Mutations in a minibinder against a YdhG-like domain-containing protein

Sequence of the target, a YdhG-like domain-containing protein: MGTVDDALADLPEPGRSCLRHVVAVARSVAPEATEGVSYGMPALKLDGKPLVGVVAAAKHLSIFPFSPAIVEAVAGRLDGYSLSKGTIRFTAEHPLPDSVVEEIVRRRLAEIRP

Sequence of the starting binder: DNDITADELSPMVGYKVDKIGDKKNPESIKALEKLLRKGERLLKTDKDQKSVIEDAMKEAEDAIKELKQ

Predicted starting complex, target first:
Amino acid sequence: MGTVDDALADLPEPGRSCLRHVVAVARSVAPEATEGVSYGMPALKLDGKPLVGVVAAAKHLSIFPFSPAIVEAVAGRLDGYSLSKGTIRFTAEHPLPDSVVEEIVRRRLAEIRP
Amino acid sequence: DNDITADELSPMVGYKVDKIGDKKNPESIKALEKLLRKGERLLKTDKDQKSVIEDAMKEAEDAIKELKQ
């Protein structure tokens, strides 16, 4: 069992299923990625580098692309979502579109394997 | 091991803020203050990422203020 799987298994619904879906989409884009820890955060990793992390907070869910440039690149597709330079926030009631998750992971792959 | 980059500082602050929530205890404040000190060091060495670092530090500072209320 992996670090990300363990973190998600402890979550209440609907957040657990929502984040499991995000992780499933990320794995479909990056099937070679493994689960690990980056600076104490459970994250998918590739070639020793963090690919993406997720977390459930009290009132929202977050994805962490480990690249402020990627957040900036997808920001135009995320009207109505709360963003910081390192964080994209969403909820199970207003989930990220699968195509946006795919773009985040694809861009991060290109950063890790240019 | 503690040599975090600007790109990594930003999501780490977000992660800690989200995990801590509104838990008012000295360990939560100490964890955020540690990230602020990492940001201060990065500002001296990574001029190209200044806005990324400053935004992460502001997020941590705001969370500390909320925890100290």

Every structure here is predicted, and every binding outcome is inferred from those predictions rather than measured.

1. Ser10→Ile + Asp18→Asn, made in the starting binder, is predicted to diminish binding sharply. In the binder's first helix, Ser10 hydrogen-bonds to the backbone of target Gly86, and Asp18 to target His60 and Ser62. Isoleucine has no hydroxyl and asparagine no charge, so either mutation could disturb these bonds. The mutant cannot be placed reliably on the target, and the starting binder remains the baseline, the best design so far.

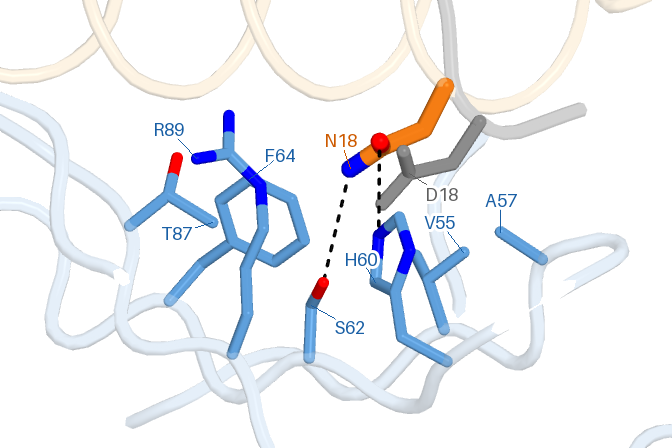
Asp18→Asn near target His60, Ser62 and Arg89, with the old side chain gray, the new one orange and target residues blue. Each close-up shows one of several predicted models, with close polar atoms joined by dashes; a bond that most other predictions lack is treated as absent in the text.

2. Ile4→Leu + Tyr15→Leu is expected to reduce affinity. Binder Ile4, in a loop, leans on target Tyr39, while Tyr15, in the first helix, covers target Met41, Pro42, Val55 and Phe64. Leucine may fill this nonpolar patch less well than an aromatic ring, although the mutant's position is uncertain and the loop mutation could contribute.

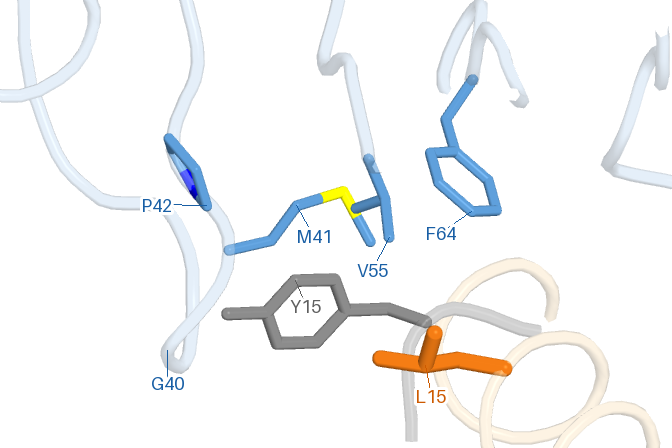
Tyr15→Leu beside target Met41, Pro42, Val55 and Phe64.

3. With Pro11→Ile + Tyr15→Phe, the modelled interaction gets stronger. Binder Pro11 touches target Phe64, Phe66 and Gly86, whereas Ile11 lies against Tyr39 and Phe66. Binder Phe15 keeps target Met41, Val55 and Phe64, exchanging Pro42 for Tyr39 and Gly40. Replacing proline may steady the helix, and shedding a hydroxyl may suit the nonpolar patch, but the two effects cannot be separated. Binder Glu59 gains a hydrogen bond to target Ser84, while binder Ile4, Ser10 and Met12 lose their interactions with target Tyr39, Gly86 and Met41, respectively. This mutant becomes the baseline.

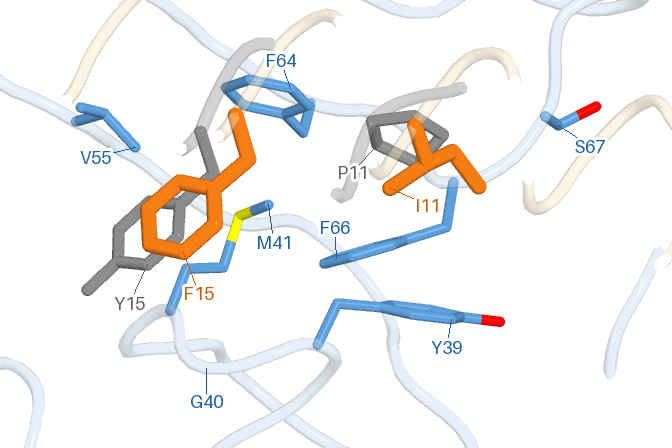
Pro11→Ile + Tyr15→Phe among target Tyr39, Met41, Val55, Phe64 and Phe66.

4. Ile11→Val + Asp55→Trp is predicted to be very damaging, and no dependable model of the complex emerges. Valine shortens the side chain that reaches target Tyr39 and Phe66. In the binder's third helix, tryptophan replaces a salt-bridge partner of target Lys85 with a bulky, neutral ring. Either loss could matter.

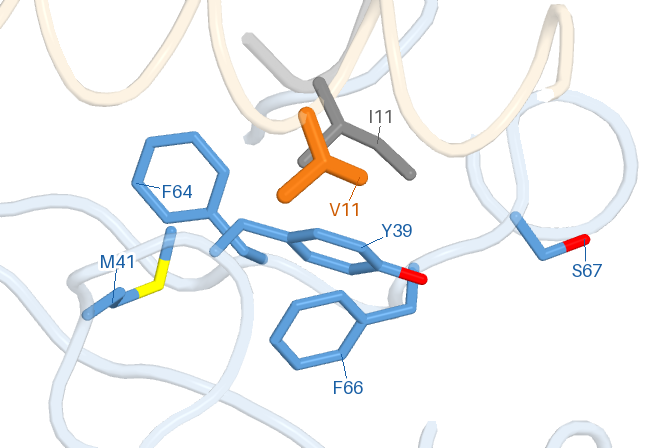
Ile11→Val beside target Tyr39, Phe64 and Phe66.

5. Glu8→Met + Ser10→Trp is expected to reduce affinity greatly. Binder Glu8 rests against target Tyr39 and hydrogen-bonds to it, a bond methionine is poorly equipped to keep. Binder Ser10 only grazes target Pro68, Lys85 and Gly86, but there may be no room for tryptophan. Both explanations are tentative, since the mutant's placement is unresolved.

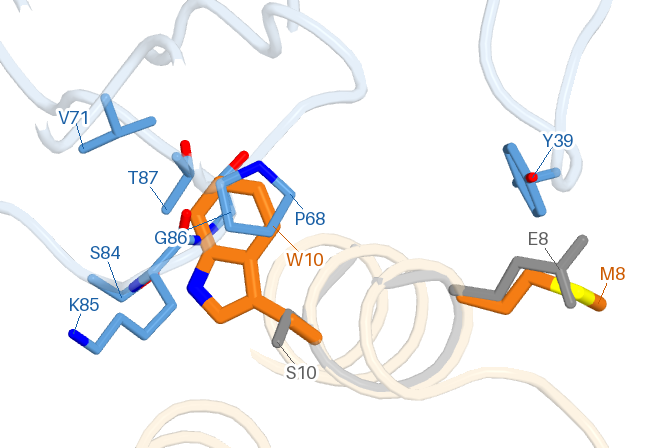
Glu8→Met + Ser10→Trp, laid onto the baseline's pose, near target Tyr39, Pro68, Lys85 and Gly86.

6. The modelled interaction gets much weaker with Phe15→Trp + Lys19→Leu. Binder Phe15 fits among target Tyr39, Gly40, Met41, Val55 and Phe64, while binder Lys19 merely brushes Val55. The larger indole ring may overfill the site, but no trustworthy arrangement is found, and the leucine may share responsibility.

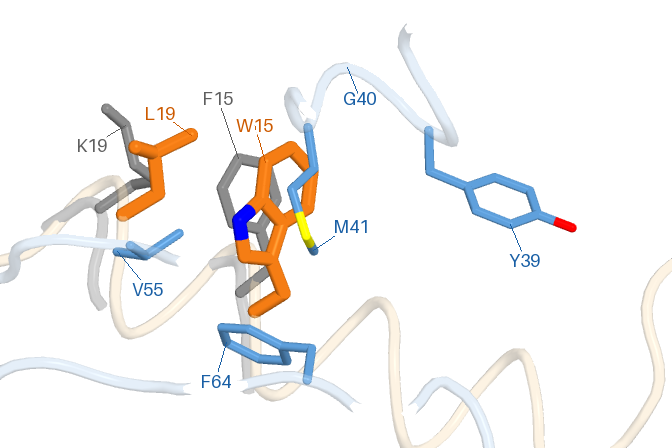
Phe15→Trp + Lys19→Leu near target Tyr39, Met41, Val55 and Phe64.

7. Ser51→Asp alone is predicted to diminish binding severely. This serine, in the binder's third helix, hardly meets target Lys85. A carboxylate near a lysine might seem attractive, yet the mutant has no convincing position on the target. The contacts do not explain the result.

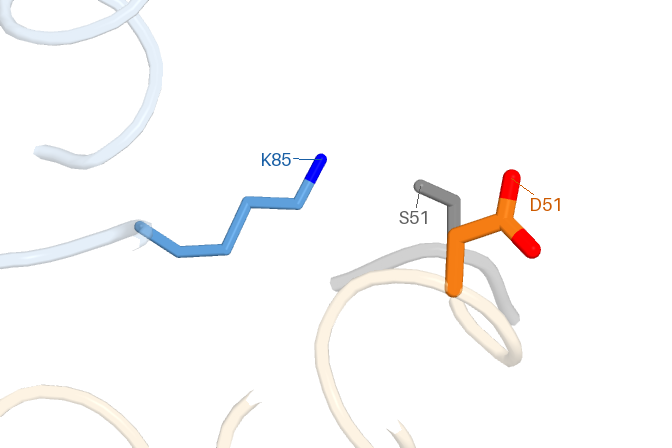
Ser51→Asp next to target Lys85.

8. Phe15→Arg + Asp22→Glu is predicted to be highly damaging, leaving the binding geometry uncertain. Arginine brings a charge to the nonpolar patch around target Met41, Val55 and Phe64, where shedding water would probably be costly. Binder Asp22, a loop residue just within reach of target Lys59, changes more conservatively, though its part is not isolated.

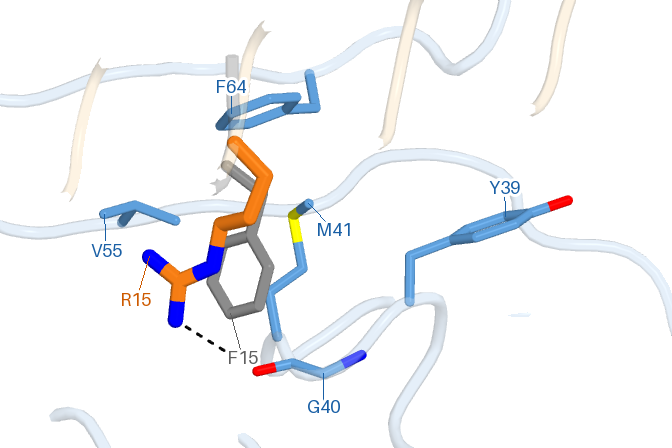
Phe15→Arg among target Tyr39, Met41, Val55 and Phe64.

9. Glu59→Ala is expected to reduce affinity steeply. From the binder's third helix, Glu59 forms a salt bridge with target Arg89 and a hydrogen bond with target Ser84. Alanine can supply neither, and the mutant lacks a well-defined binding mode. Since nothing else is mutated, the glutamate appears to be an important polar anchor.

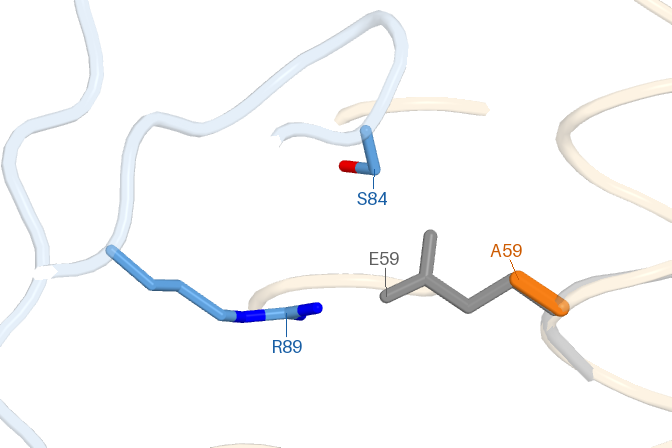
Glu59→Ala, laid onto the baseline's pose, with target Ser84 and Arg89.

10. Glu8→Asp is predicted to boost binding. Like glutamate, aspartate at this first-helix position lies against target Tyr39 and hydrogen-bonds to it, so the contacts offer no clear explanation. The shorter side chain may give up less freedom in making the same bond. Asp8 joins the baseline.

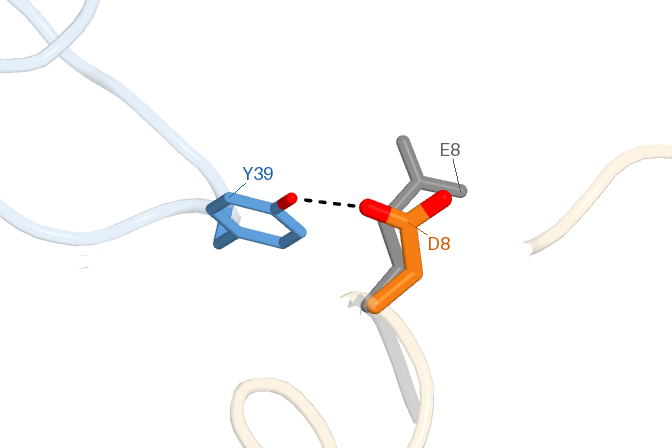
Glu8→Asp next to target Tyr39.

11. With Asp7→Leu + Gly14→Asn, the modelled interaction gets far weaker. Binder Leu7 scarcely reaches target Pro68, on which Asp7 rests. Binder Gly14 hydrogen-bonds through its backbone to target Arg89, whereas Asn14 bonds to the backbone of target Gly86. Binder Lys19 and Asp22 pick up target Ala56 and Lys59, but binder Ser10 loses target Lys85, and binder Asp18 loses target Val55 and Ala57. The pattern suggests that the first helix shifts.

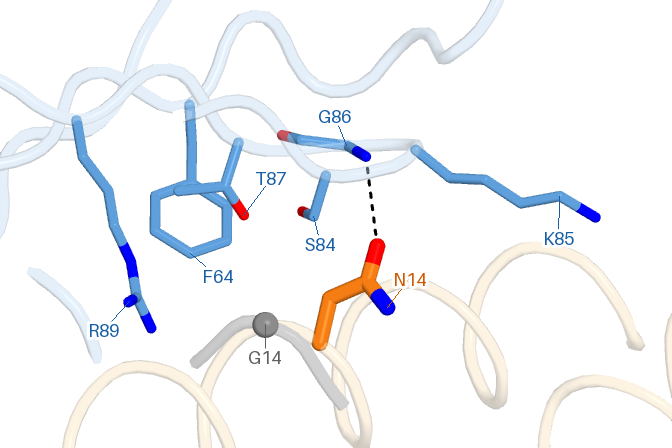
Gly14→Asn near target Phe64, Gly86, Thr87 and Arg89.

12. Gly14→Asp by itself is predicted to be severely damaging. In place of glycine's backbone bond to target Arg89, the aspartate hydrogen-bonds to target Ser84, Thr87 and the Gly86 backbone. Binder Asp7 and Ser10 lose their packing against target Pro68 and Lys85, and binder Asp18 trades target Val55 for Phe64 and Thr87. A side chain here probably wedges the helix out of position, at a cost the new bonds cannot repay.

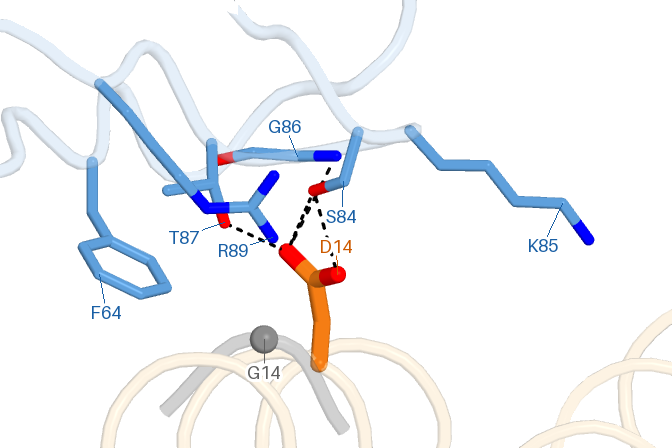
Gly14→Asp near target Ser84, Gly86, Thr87 and Arg89.

13. Asp18→Glu + Ile20→Tyr is predicted to diminish binding greatly. Binder Glu18 preserves the hydrogen bonds to target His60 and Ser62 and the salt bridge to Arg89, but its packing moves from Val55 and Ala57 to Phe64, Thr87 and Arg89. Binder Asp7, Ser10 and Asp55 also lose packing contacts. The extra methylene may displace the helix. Binder position 20 makes no consistent target contact with either side chain, though tyrosine could act through the fold.

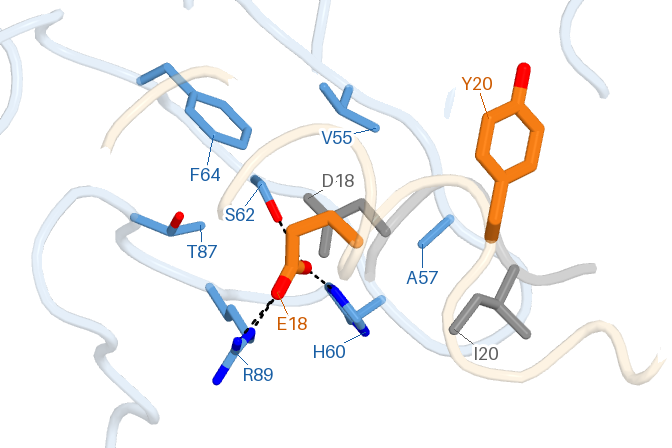
Asp18→Glu + Ile20→Tyr with target Val55, Ala57, His60, Ser62 and Arg89.

14. Ile11→Trp + Phe15→Asn is expected to reduce affinity drastically. Tryptophan may crowd target Tyr39 and Phe66, where binder Ile11 fits, while small, polar asparagine is unlikely to cover target Met41, Val55 and Phe64 as the phenyl ring does. The model is too uncertain to show the new contacts.

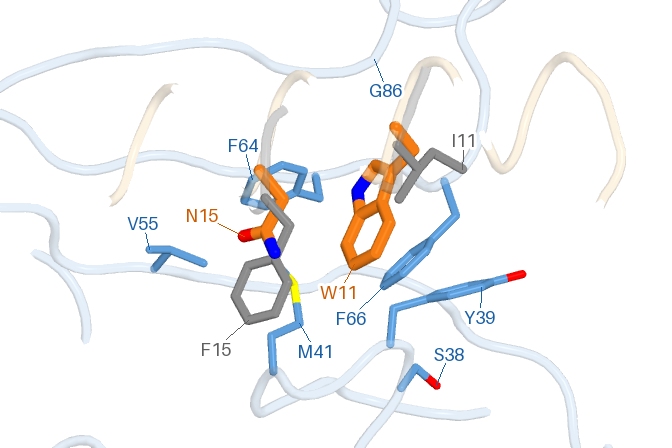
Ile11→Trp + Phe15→Asn among target Tyr39, Met41, Val55, Phe64 and Phe66.

15. On making Ser10→His, the modelled interaction gets much weaker, with no reliable placement of the binder. In the current baseline, Ser10 sits against target Lys85. An imidazole ring may simply be too large for so close an approach to this target loop.

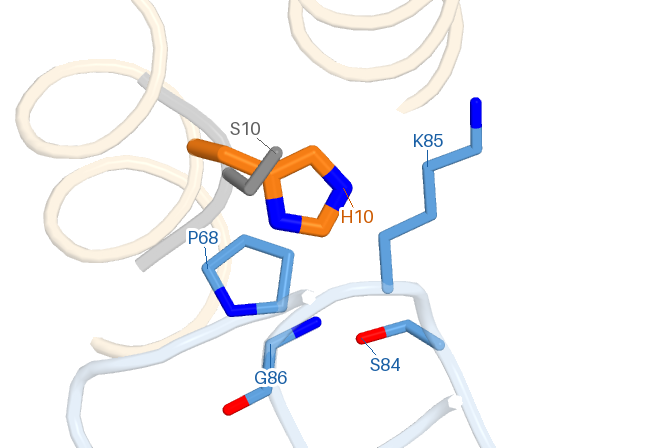
Ser10→His beside target Pro68, Ser84, Lys85 and Gly86.

16. Asp1→Ser + Val17→Ile is predicted to be advantageous. Neither new residue touches the target consistently, and binder Val17 only skims target Arg89, so the benefit is probably indirect and cannot be assigned to either mutation. Binder Ser10 and Asp55 gain hydrogen bonds to the backbones of target Gly86 and Lys85, and binder Val52 settles against target Pro68. In exchange, Ser10 leaves target Lys85, and binder Asp18 loses its packing on target His60 and its salt bridge to Arg89. Both mutations enter the baseline.

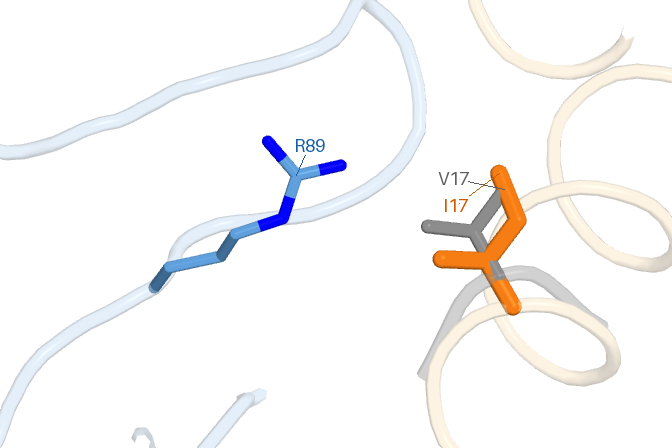
Val17→Ile near target Arg89.

17. Ser51→Arg + Glu59→Met is predicted to diminish binding sharply, and the complex is poorly defined. Methionine cannot keep the salt bridge to target Arg89, which fits the result with alanine. Arginine also brings positive charge near target Lys85, although repulsion cannot be the general explanation at binder position 51, where aspartate fares badly too.

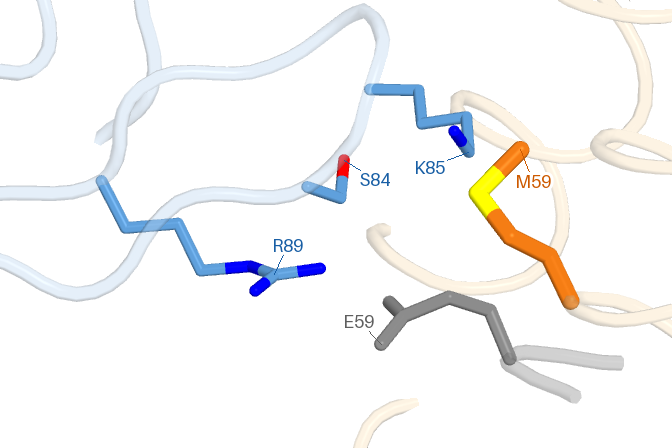
Glu59→Met beside target Ser84, Lys85 and Arg89.

18. Gly14→Asp + Asp55→Glu is predicted to be very damaging. Binder Asp14 presses on target Phe64 and Thr87, which glycine only brushes, and bonds to the Gly86 backbone. Binder Glu55 forms a salt bridge with target Lys85 but gives up aspartate's bond to its backbone and the packing on Ser84 and Lys85. Binder Ser10, Val52 and Glu59 also lose contacts. Mutant 12 suggests that Asp14 could suffice for the decline.

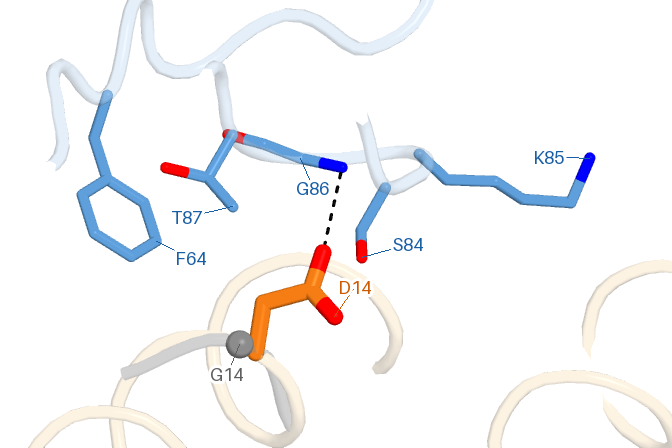
Gly14→Asp near target Phe64, Lys85, Gly86 and Thr87.

19. Ser10→His + Asp55→Glu is expected to reduce affinity greatly. Both new side chains lie against target Lys85, and the glutamate adds a salt bridge, but the hydrogen bonds to the backbones of target Gly86 and Lys85 disappear. Binder Val52 and Glu59 also lose their packing on target Pro68 and Ser84. Histidine is already unfavorable alone, so the cost of Glu55 remains unknown.

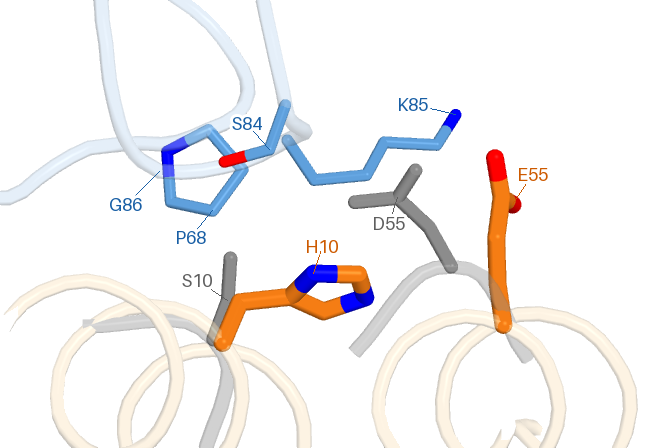
Ser10→His + Asp55→Glu beside target Pro68, Ser84, Lys85 and Gly86.

The best design overall is mutant 16, which carries Asp1→Ser + Glu8→Asp + Pro11→Ile + Tyr15→Phe + Val17→Ile. Its modelled interaction is far stronger than that of the starting binder.

Final sequence: SNDITADDLSIMVGFKIDKIGDKKNPESIKALEKLLRKGERLLKTDKDQKSVIEDAMKEAEDAIKELKQ

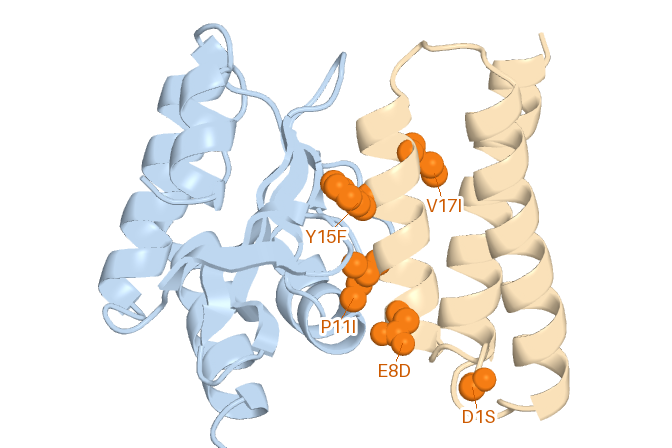
The final complex, with the target pale blue, the binder pale orange and the side chains that differ from the start as orange spheres.

The predictions favor a binder whose first helix presents a closely fitted nonpolar center. Ile11 meets target Tyr39 and Phe66, Met12 meets target Tyr39, and Phe15 covers the patch around target Met41, Val55 and Phe64. Mutants with smaller, larger or more polar residues at positions 11 or 15 fare worse, although each carries a second mutation.

Around this center, the predictions favor acidic side chains: binder Asp8 for target Tyr39, Asp18 for target His60 and Ser62, Asp55 for the backbone of target Lys85, and Glu59 for target Arg89. Single mutations support the choices at positions 8 and 59, while the preference for aspartate at 18 and 55 is less certain. Binder Asp7 and Val52 add packing against target Pro68.

Facing the target loop from Ser84 to Thr87, the models prefer the binder's small Ser10 and Gly14. They argue against bulk at position 10, a side chain at 14, aspartate at 51 and loss of the carboxylate at 59. A new hydrogen bond or salt bridge appears to be worth little here if making it disturbs the fit of the surrounding residues.